# A nanobody against a Myb-like domain-containing protein

The target was a Myb-like domain-containing protein from Eurotiales.

Target sequence: MAHGRTWTLDQMIYLVVMKLASSYGWKRVAEAFRARFDSPATHKDVESKFNKDLKKSKIHQIVVDWMEAQIIPEDDPDGVCILLDALMMIGEIPLEDRLA

Starting nanobody, numbered sequentially like the target: EVQLVESGGGLVQPGGSLRLSCAASGRTDYIKDMGWFRQAPGKGRELVASIRWSSGNTYYPDSVEGRFTISRDNAKRMVYLQMNSLRAEDTAVYYCAAPARFADGSRNPYWGQGTQVTVSS

Modelled complex:
Amino acid sequence: MAHGRTWTLDQMIYLVVMKLASSYGWKRVAEAFRARFDSPATHKDVESKFNKDLKKSKIHQIVVDWMEAQIIPEDDPDGVCILLDALMMIGEIPLEDRLA
Amino acid sequence: EVQLVESGGGLVQPGGSLRLSCAASGRTDYIKDMGWFRQAPGKGRELVASIRWSSGNTYYPDSVEGRFTISRDNAKRMVYLQMNSLRAEDTAVYYCAAPARFADGSRNPYWGQGTQVTVSS
Repeated sequence: MAHGRTWTLDQMIYLVVMKLASSYGWKRVAEAFRARFDSPATHKDVESKFNKDLKKSKIHQIVVDWMEAQIIPEDDPDGVCILLDALMMIGEIPLEDRLA
Repeated sequence: EVQLVESGGGLVQPGGSLRLSCAASGRTDYIKDMGWFRQAPGKGRELVASIRWSSGNTYYPDSVEGRFTISRDNAKRMVYLQMNSLRAEDTAVYYCAAPARFADGSRNPYWGQGTQVTVSS
């Protein structure tokens, strides 16, 4: 499901969260990703997806805005849903590893 | 369609406690997470707590950590916010929210109507 053809919204939000809000490097991000989504994705796959697509995405901007200034995109209902999912995923990161 | 109804707000003195409730009804099978938000007059909406149904994992911002507790009752489709050691700055309308992601691709948070919490001597 989550190799190089199709990435679900949950997978994309999780990658952004793990890259921005955790202290993990790409190998450990990939380990967490594989465990969470039962996915065969390698660290190369997740790094490529992030750098090619996610760094410039709406998901990325929403998480950055919240981490920097606790901005909630109130005029964007889809964006609010993305943020709620991201906050729950941040909460799953062990406190010693969490940057947010 | 999901409906969320908050209750339990009121007037309380500083240092007091309140317990807010959020009842979810309708097509609740697709709700995985719930959050409590608040909005004071003239301010933007602020997250105060969230919970993942499956794990019970929670998130709290620093402003309420140690004072507020979110919990759930899966059988009753209820989410609660226990608020202790209340301060004047906690005065706000409190909303519960649930992100919904349906097969038709629509993505909207469901919000309750809000319940007023006023902390004043």

All structures and binding effects described here came from computation, not from measurement.

## CDR2 and the target's Met88

The first variant combined S50R in CDR2 with R101G in CDR3. Binder Ser50 had grazed target Met88, and Arg101 had formed salt bridges with target Asp10 and Asp85. With these substitutions included, the binder was predicted to underperform the parent sequence, here the starting design, which was kept. No reliable pose emerged. A bulky charge beside methionine and the loss of the salt bridges were both plausible causes.

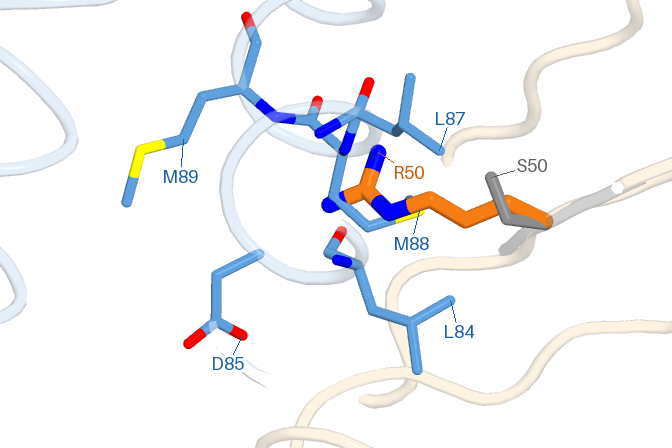
S50R near target Leu84, Asp85 and Met88, with the variant laid onto the earlier design's pose; in close-ups the old side chain is gray, the new one orange and target residues blue. Each close-up shows one of several predicted models, with close polar atoms joined by dashes; some don't hold up in repeat predictions, and the text doesn't count them.

Next came S50D, Y59W and R101K. Besides Ser50 and Arg101, this altered CDR2's Tyr59, which had rested against target Trp66 and Ile90. With all three in place, the modelled binder fell behind the parent sequence and was dropped. Its pose was again uncertain. Both variants had put a charge at position 50, perhaps unwelcome beside a nonpolar side chain, but neither tested that alone.

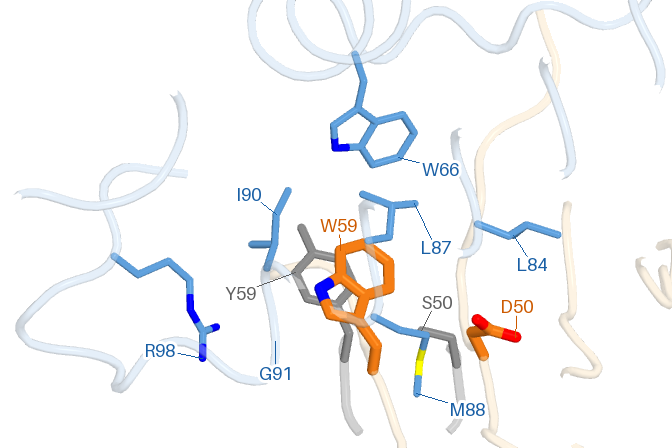
Y59W and S50D, with target Trp66, Leu87, Met88 and Ile90.

## CDR3 and the helical surface around target Cys81

P109L replaced a CDR3 proline that lay against target Pro77, Val80 and Cys81. Predicted affinity showed a large improvement, and this variant became the parent sequence. Leu109 touched the same residues, while framework Leu47 gained a contact with target Trp66. Leucine probably filled this hydrophobic patch better than the compact proline ring, and it may also have freed the backbone to settle.

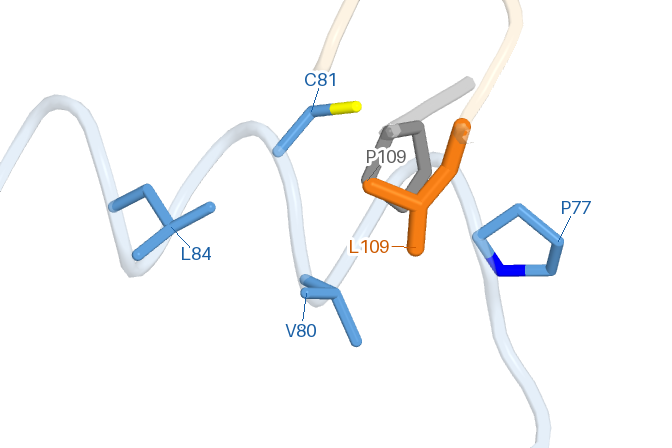
P109L beside target Pro77, Val80, Cys81 and Leu84.

P99H changed another CDR3 proline, this one touching target Cys81 and Leu84. As long as His99 was included, the binder was expected to outbind the parent sequence, so it was carried forward. His99 kept only Cys81, and framework Phe37 also lost target Leu84. However, CDR1's Lys32 now formed salt bridges with target Asp10 and Asp85, and framework Pro61 met target Trp66. The benefit may have come from a small resettling of the whole binder.

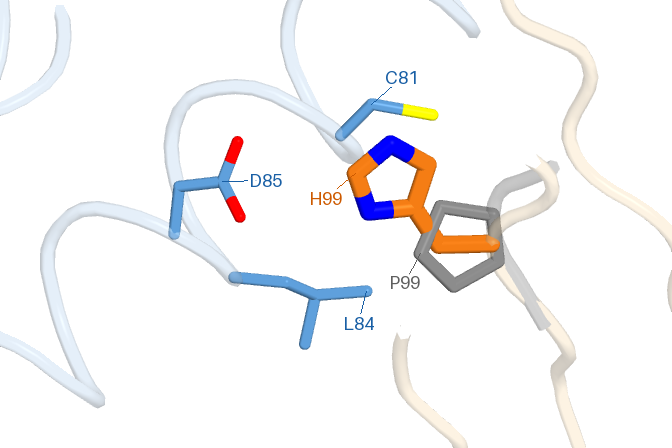
P99H with target Cys81, Leu84 and Asp85.

R101Y, F102Y and N108S were then made together in CDR3. Arg101 had bridged target Asp10 and Asp85, Phe102 had no persistent partner, and Asn108 had brushed target Cys81. With these in place, the binder appeared in the model to match the parent sequence, which stayed. Neither tyrosine engaged the target steadily, and Ser108 still brushed Cys81. Binder Arg107 lost its salt bridge to target Asp78, while Tyr59 picked up target Ile90. The Arg101 bridges thus seemed dispensable here, possibly because Lys32 served the same aspartates.

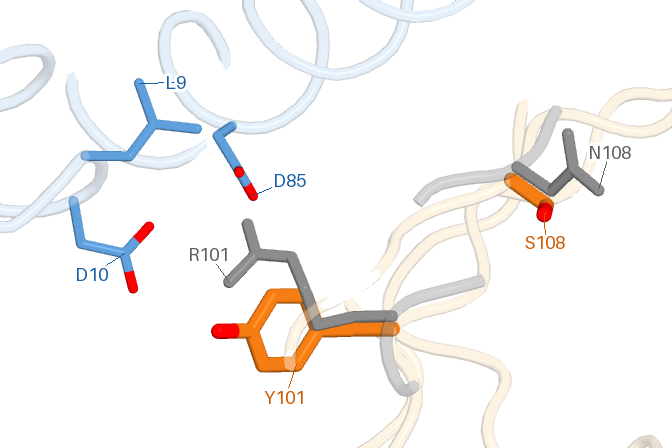
R101Y and N108S, with target Leu9, Asp10 and Asp85.

## CDR1, CDR2 and the acidic patch at target Asp85

K32V and D33H altered adjacent CDR1 residues. Lys32 had paired with target Asp10 and Asp85, whereas Asp33 had sat near Asp85 despite sharing its negative charge. Computed affinity declined steeply from the parent sequence, and the pair was discarded. The variant could not be placed on the target with confidence. Valine could not replace the lysine's salt bridges, but the change at position 33 might have mattered as much.

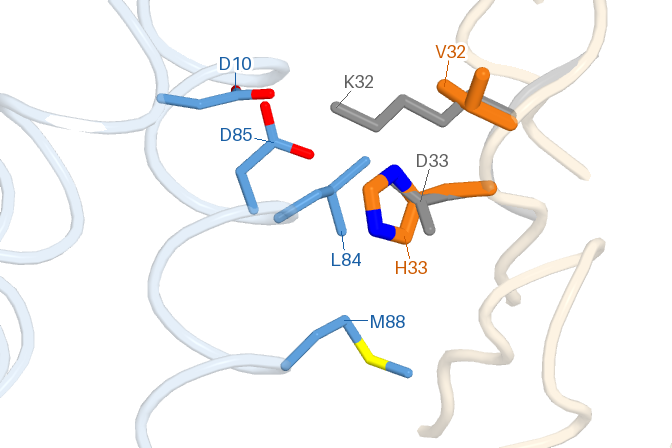
D33H and K32V, with target Asp10, Asp85 and Met88.

D33P, on its own, removed the binder's carboxylate from the vicinity of target Asp85. With proline included, the binder was predicted to underperform the parent sequence by a wide margin, and it was not kept. There was no dependable pose. Any relief of repulsion was apparently outweighed, perhaps because Asp33 helped to shape the loop or because proline distorted it.

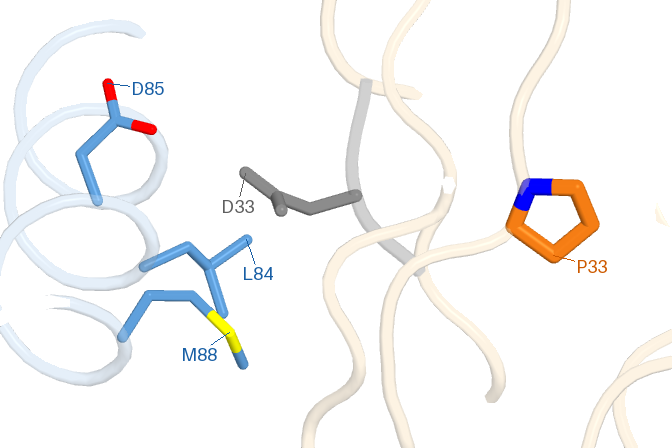
D33P near target Leu84, Asp85 and Met88, with the variant laid onto the earlier design's pose.

The next variant carried D33S, Y59E and R101I. Asp33 had neighboured target Asp85, Tyr59 had by now settled against target Trp66 and Leu87, and Arg101 had bridged target Asp10 and Asp85. With this set in place, the binder looked far weaker in the prediction than the parent sequence and was set aside.

Ser33 touched target Met88. Glu59 lost Trp66 but kept Leu87, hydrogen-bonded to the backbone of target Gly91 and paired with target Arg98. Ile101 found no lasting partner. Elsewhere, binder Pro61 and Asp62 reached target Gln70, and Arg107 switched from target Asp78 to Asp10. Binder Leu47 lost Leu87, and Arg52 lost its salt bridge to Asp85. The new polar contacts apparently did not compensate for so broad a rearrangement.

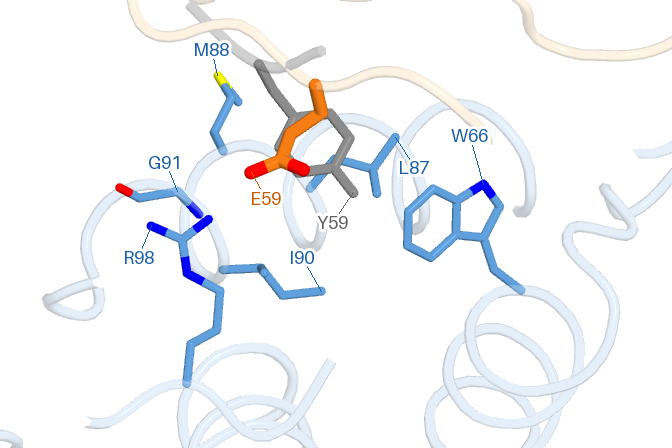
Y59E among target Trp66, Leu87, Gly91 and Arg98.

Y59T and N108R replaced the tyrosine lying on target Trp66 and Leu87 and the asparagine skimming target Cys81. Predicted affinity showed no real departure from the parent sequence, which was retained. Thr59 held only Leu87, and Arg108 still just skimmed Cys81. Binder Lys32 lost its salt bridges and Leu47 lost Leu87, but Asp62 gained packing and a backbone hydrogen bond with target Gln70, and His99 reached target Leu84. Gains and losses may have cancelled; an aromatic ring at position 59 did not seem essential.

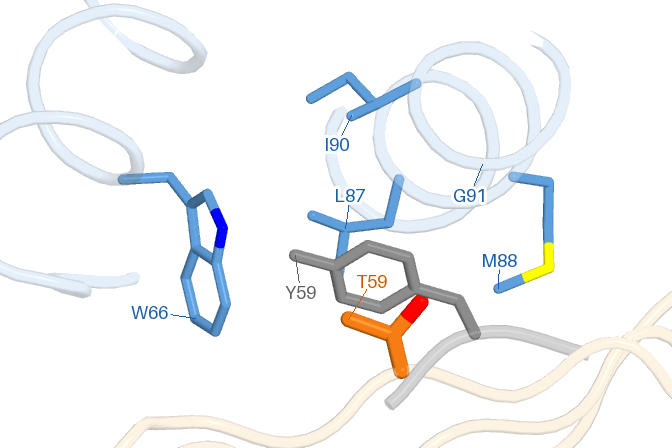
Y59T with target Trp66, Leu87 and Ile90.

## The nonpolar surface from target Pro77 to Met88 and its charged rim

L109F put an aromatic ring where the binder's leucine met target Pro77, Val80 and Cys81. With phenylalanine included, the binder was expected to fall far short of the parent sequence, so leucine stayed. Phe109 kept those contacts and added target Leu84. Framework Arg45 gained a salt bridge to target Glu74, while Pro61 left target Trp66. The contacts alone did not explain the decline, though a rigid ring may have suited the patch's shape poorly.

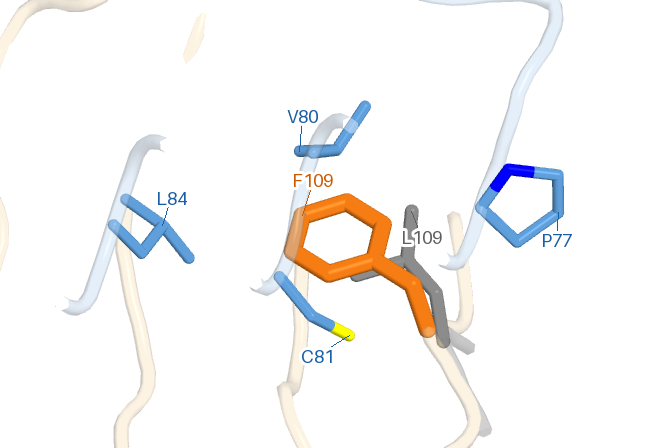
L109F against target Pro77, Val80, Cys81 and Leu84.

D33N, R52E and H99W spanned all three CDRs. Asp33 had been close to target Asp85, Arg52 had paired with Asp85 and leaned on target Met88, and His99 had touched target Cys81. With these in place, the modelled binder was much weaker than the parent sequence and was abandoned. Asn33 hydrogen-bonded to Asp85, and Trp99 spread over target Cys81, Leu84 and Asp85. Binder Phe37 regained Leu84, while Leu47 lost target Leu87. Glu52 lost the salt bridge and scarcely reached Met88. Reversing a charge beside an acidic patch was a likely liability, although it was not isolated.

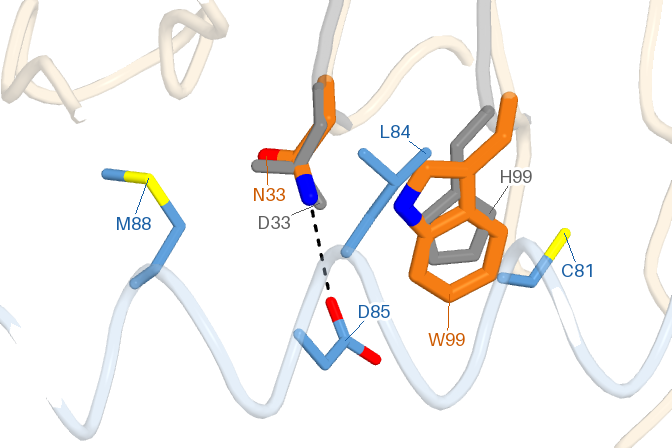
H99W and D33N, with target Cys81, Leu84, Asp85 and Met88.

K32H and R107S replaced two basic residues. Lys32 had bridged target Asp10 and Asp85, while Arg107 had lain against target Leu9 and Cys81 and paired with target Asp78. Computed affinity improved, and this variant became the parent sequence. His32 hydrogen-bonded to Asp85, and Ser107 kept only Cys81. Having fewer contacts did not account for the gain, but exposed salt bridges can contribute little once the costs of shedding water and ordering long side chains are paid.

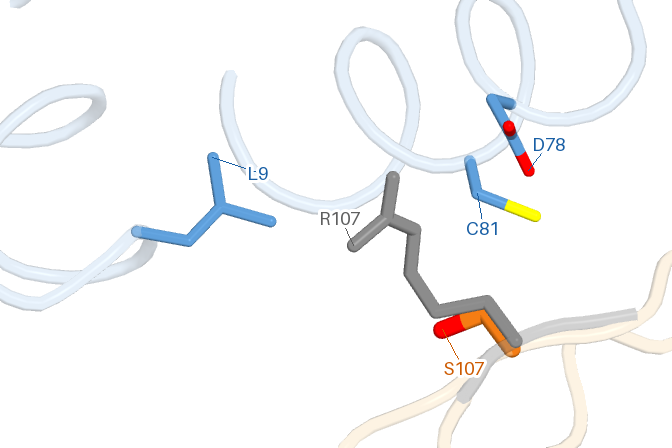
R107S with target Leu9, Asp78 and Cys81.

M34V, S50V and A100L followed. Binder Met34 in CDR1 and Ala100 in CDR3 had no regular target contact, and Ser50 had only grazed target Leu84 and Met88. As long as these substitutions were included, the binder was predicted to outbind the parent sequence, and all were carried forward. Val50 sat against Leu84 and Met88, whereas Val34 and Leu100 stayed out of steady contact. Replacing a hydroxyl with a small hydrophobic side chain suited that surface and offered the simplest explanation, without excluding indirect effects.

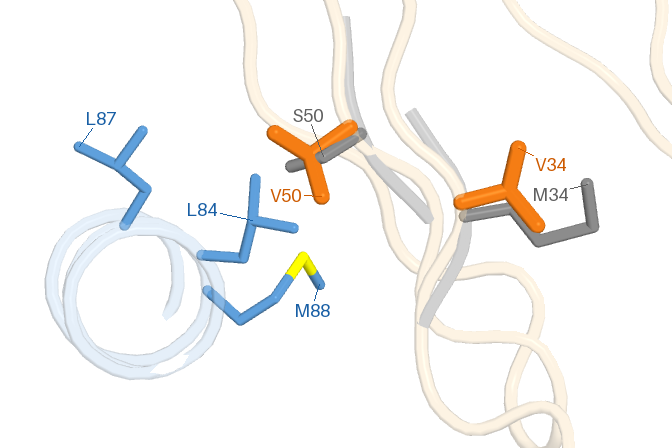
S50V and M34V, with target Leu84, Leu87 and Met88.

L100A reverted one of those substitutions, removing a leucine that had no consistent partner on the target. With alanine back in place, the binder appeared to match the parent sequence in the calculation, and Leu100 was retained. Ala100 was equally unengaged. The preceding gain therefore probably came from S50V, M34V or both.

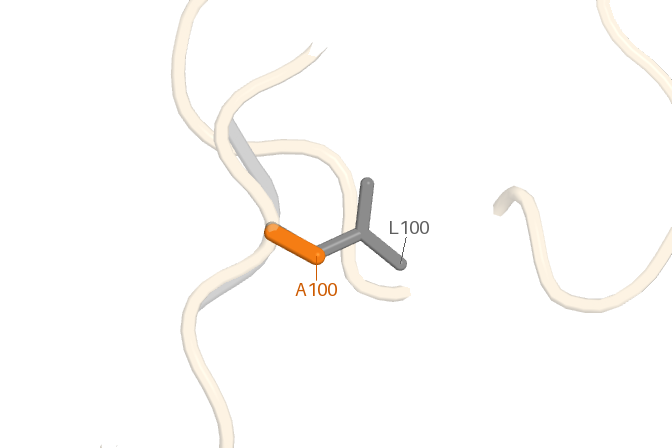
L100A, with no target residue close enough to be drawn.

S107R restored arginine where the binder's serine touched target Cys81. Predicted affinity was essentially unchanged, so the parent sequence kept Ser107. Arg107 lay against target Leu9 without recovering the Asp78 salt bridge, and binder Phe37 gained target Val80. This suggested that K32H had supplied the earlier improvement, although the background had changed since then.

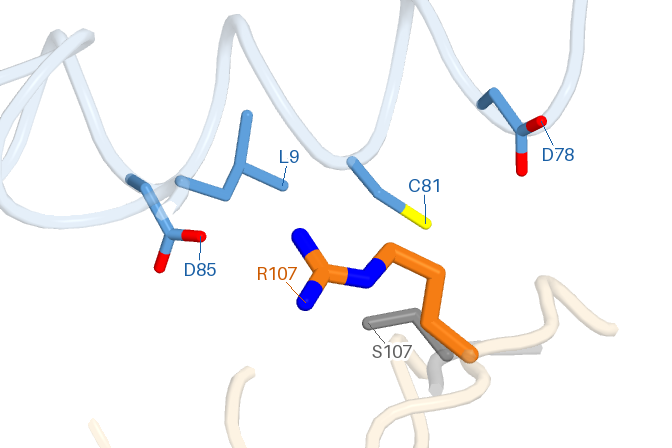
S107R with target Leu9, Asp78, Cys81 and Asp85.

## The target's Val80 patch, Trp66 and the aspartate pair

I51L and L109T changed a CDR2 isoleucine that brushed target Met88 and the leucine covering target Pro77, Val80 and Cys81. With both included, the binder was expected to underperform the parent sequence badly, and neither was kept. Leu51 had no stable contact, and Thr109 only grazed Pro77 and Val80. Framework Arg45 lost its packing against target Ile72 and Glu74, and Leu47 lost target Leu87. Threonine was probably too short and polar for the patch, though I51L may have contributed.

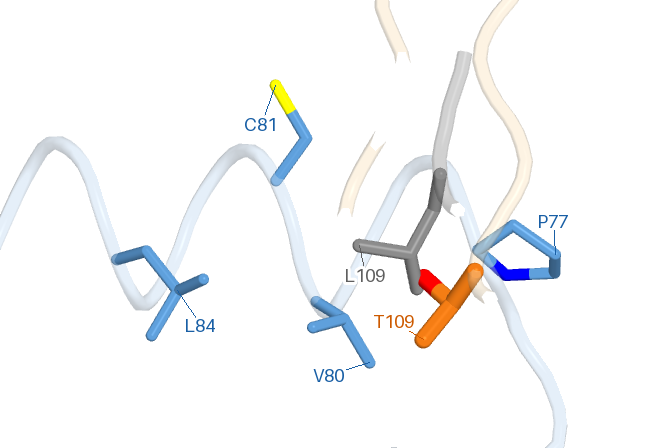
L109T beside target Pro77, Val80 and Cys81.

H32N, Y59V and L109V shortened three interface side chains. His32 had hydrogen-bonded to target Asp85, Tyr59 had covered target Trp66, Leu87 and Ile90, and Leu109 had occupied its usual patch. With these in place, the modelled binder trailed far behind the parent sequence and was rejected. Asn32 hardly reached Asp85, Val59 touched target Leu87 and Met88, and Val109 held only target Val80. Binder His99 gained target Leu84. Since threonine had been tolerated at position 59 in an earlier variant, positions 109 and 32 were the likelier culprits.

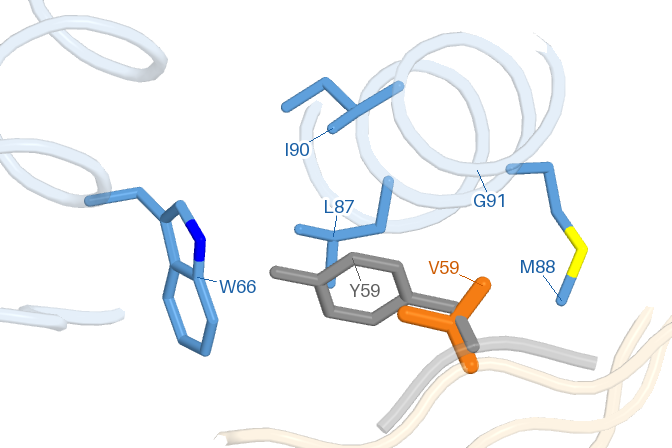
Y59V with target Trp66, Leu87, Met88 and Ile90.

R101K alone exchanged the arginine bridging target Asp10 and Asp85 for another cation. Computed affinity stayed level with the parent sequence, which was kept. Lys101 made the same salt bridges, so the guanidinium group seemed unnecessary. In hindsight, the second variant's decline more likely arose from S50D or Y59W.

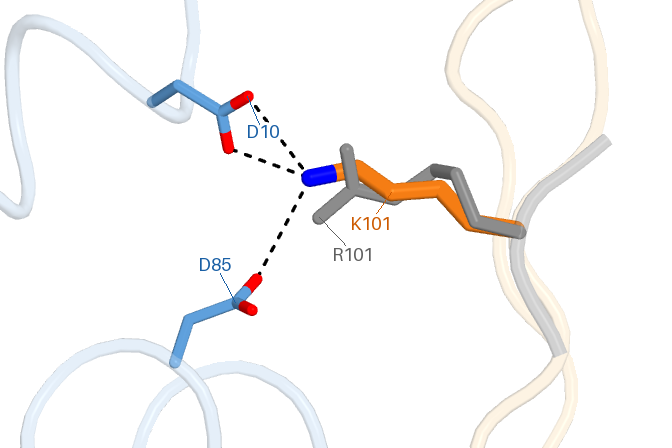
R101K with target Asp10 and Asp85.

L109Y placed a phenol ring where leucine contacted target Pro77, Val80 and Cys81. With tyrosine included, the binder was predicted to be far weaker than the parent sequence, and leucine remained. Tyr109 touched the same residues, but binder Arg45 lost target Ile72, and Tyr59 lost target Trp66 and Ile90. As with phenylalanine, a ring here coincided with lost packing far away, suggesting that it shifted the binder's seating.

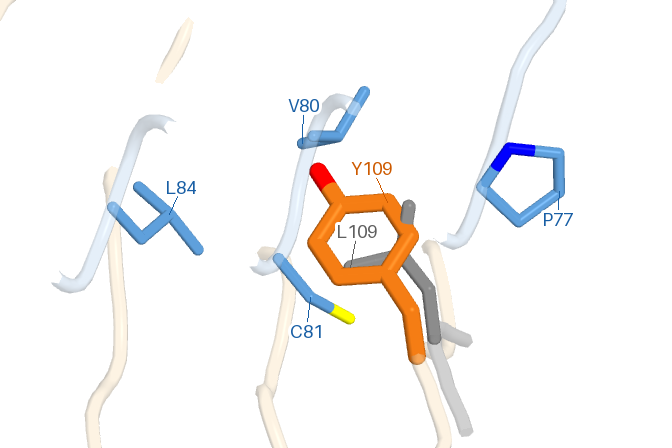
L109Y against target Pro77, Val80, Cys81 and Leu84.

## The interface as a whole

The best design carried K32H, M34V, S50V, P99H, A100L, R107S and P109L. It was predicted to bind far better than the start, with a confidently modelled interface.

Final sequence: EVQLVESGGGLVQPGGSLRLSCAASGRTDYIHDVGWFRQAPGKGRELVAVIRWSSGNTYYPDSVEGRFTISRDNAKRMVYLQMNSLRAEDTAVYYCAAHLRFADGSSNLYWGQGTQVTVSS

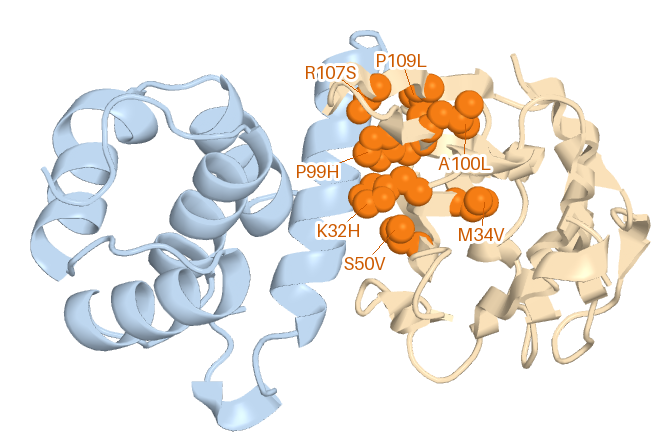
The whole final complex, with the target pale blue, the binder pale orange and the side chains that differ from the start as orange spheres.

The predictions favored a close fit to the target's hydrophobic helical surface over additional contacts. The clearest preference was for leucine at binder position 109, against target Pro77, Val80 and Cys81. Proline and aromatic rings scored much worse there, as did variants containing valine or threonine. Histidine was favored over proline at position 99, beside Cys81. At position 50, facing target Leu84 and Met88, valine accompanied a gain and charged residues accompanied losses.

Binder Leu47, Tyr59 and Pro61 covered the surface formed by target Trp66, Leu87 and Ile90, although position 59 could tolerate a smaller residue. Framework Phe37 and Arg45 held the loop at target Ile72 and Glu74. Apart from position 59, these were never varied.

Around target Asp10 and Asp85, the predictions favored a hydrogen-bonding histidine at binder position 32 and a retained Arg52. Position 101 accepted arginine or lysine, and even tyrosine in one combination, while positions 100, 107 and 108 seemed permissive. Asp33 was best left alone despite its apparent repulsion, since every variant replacing it was predicted to be far weaker, though only proline was tested singly. The changes to avoid were charge at position 50, an acid at 52, replacement of Asp33, and rings or shorter side chains at 109.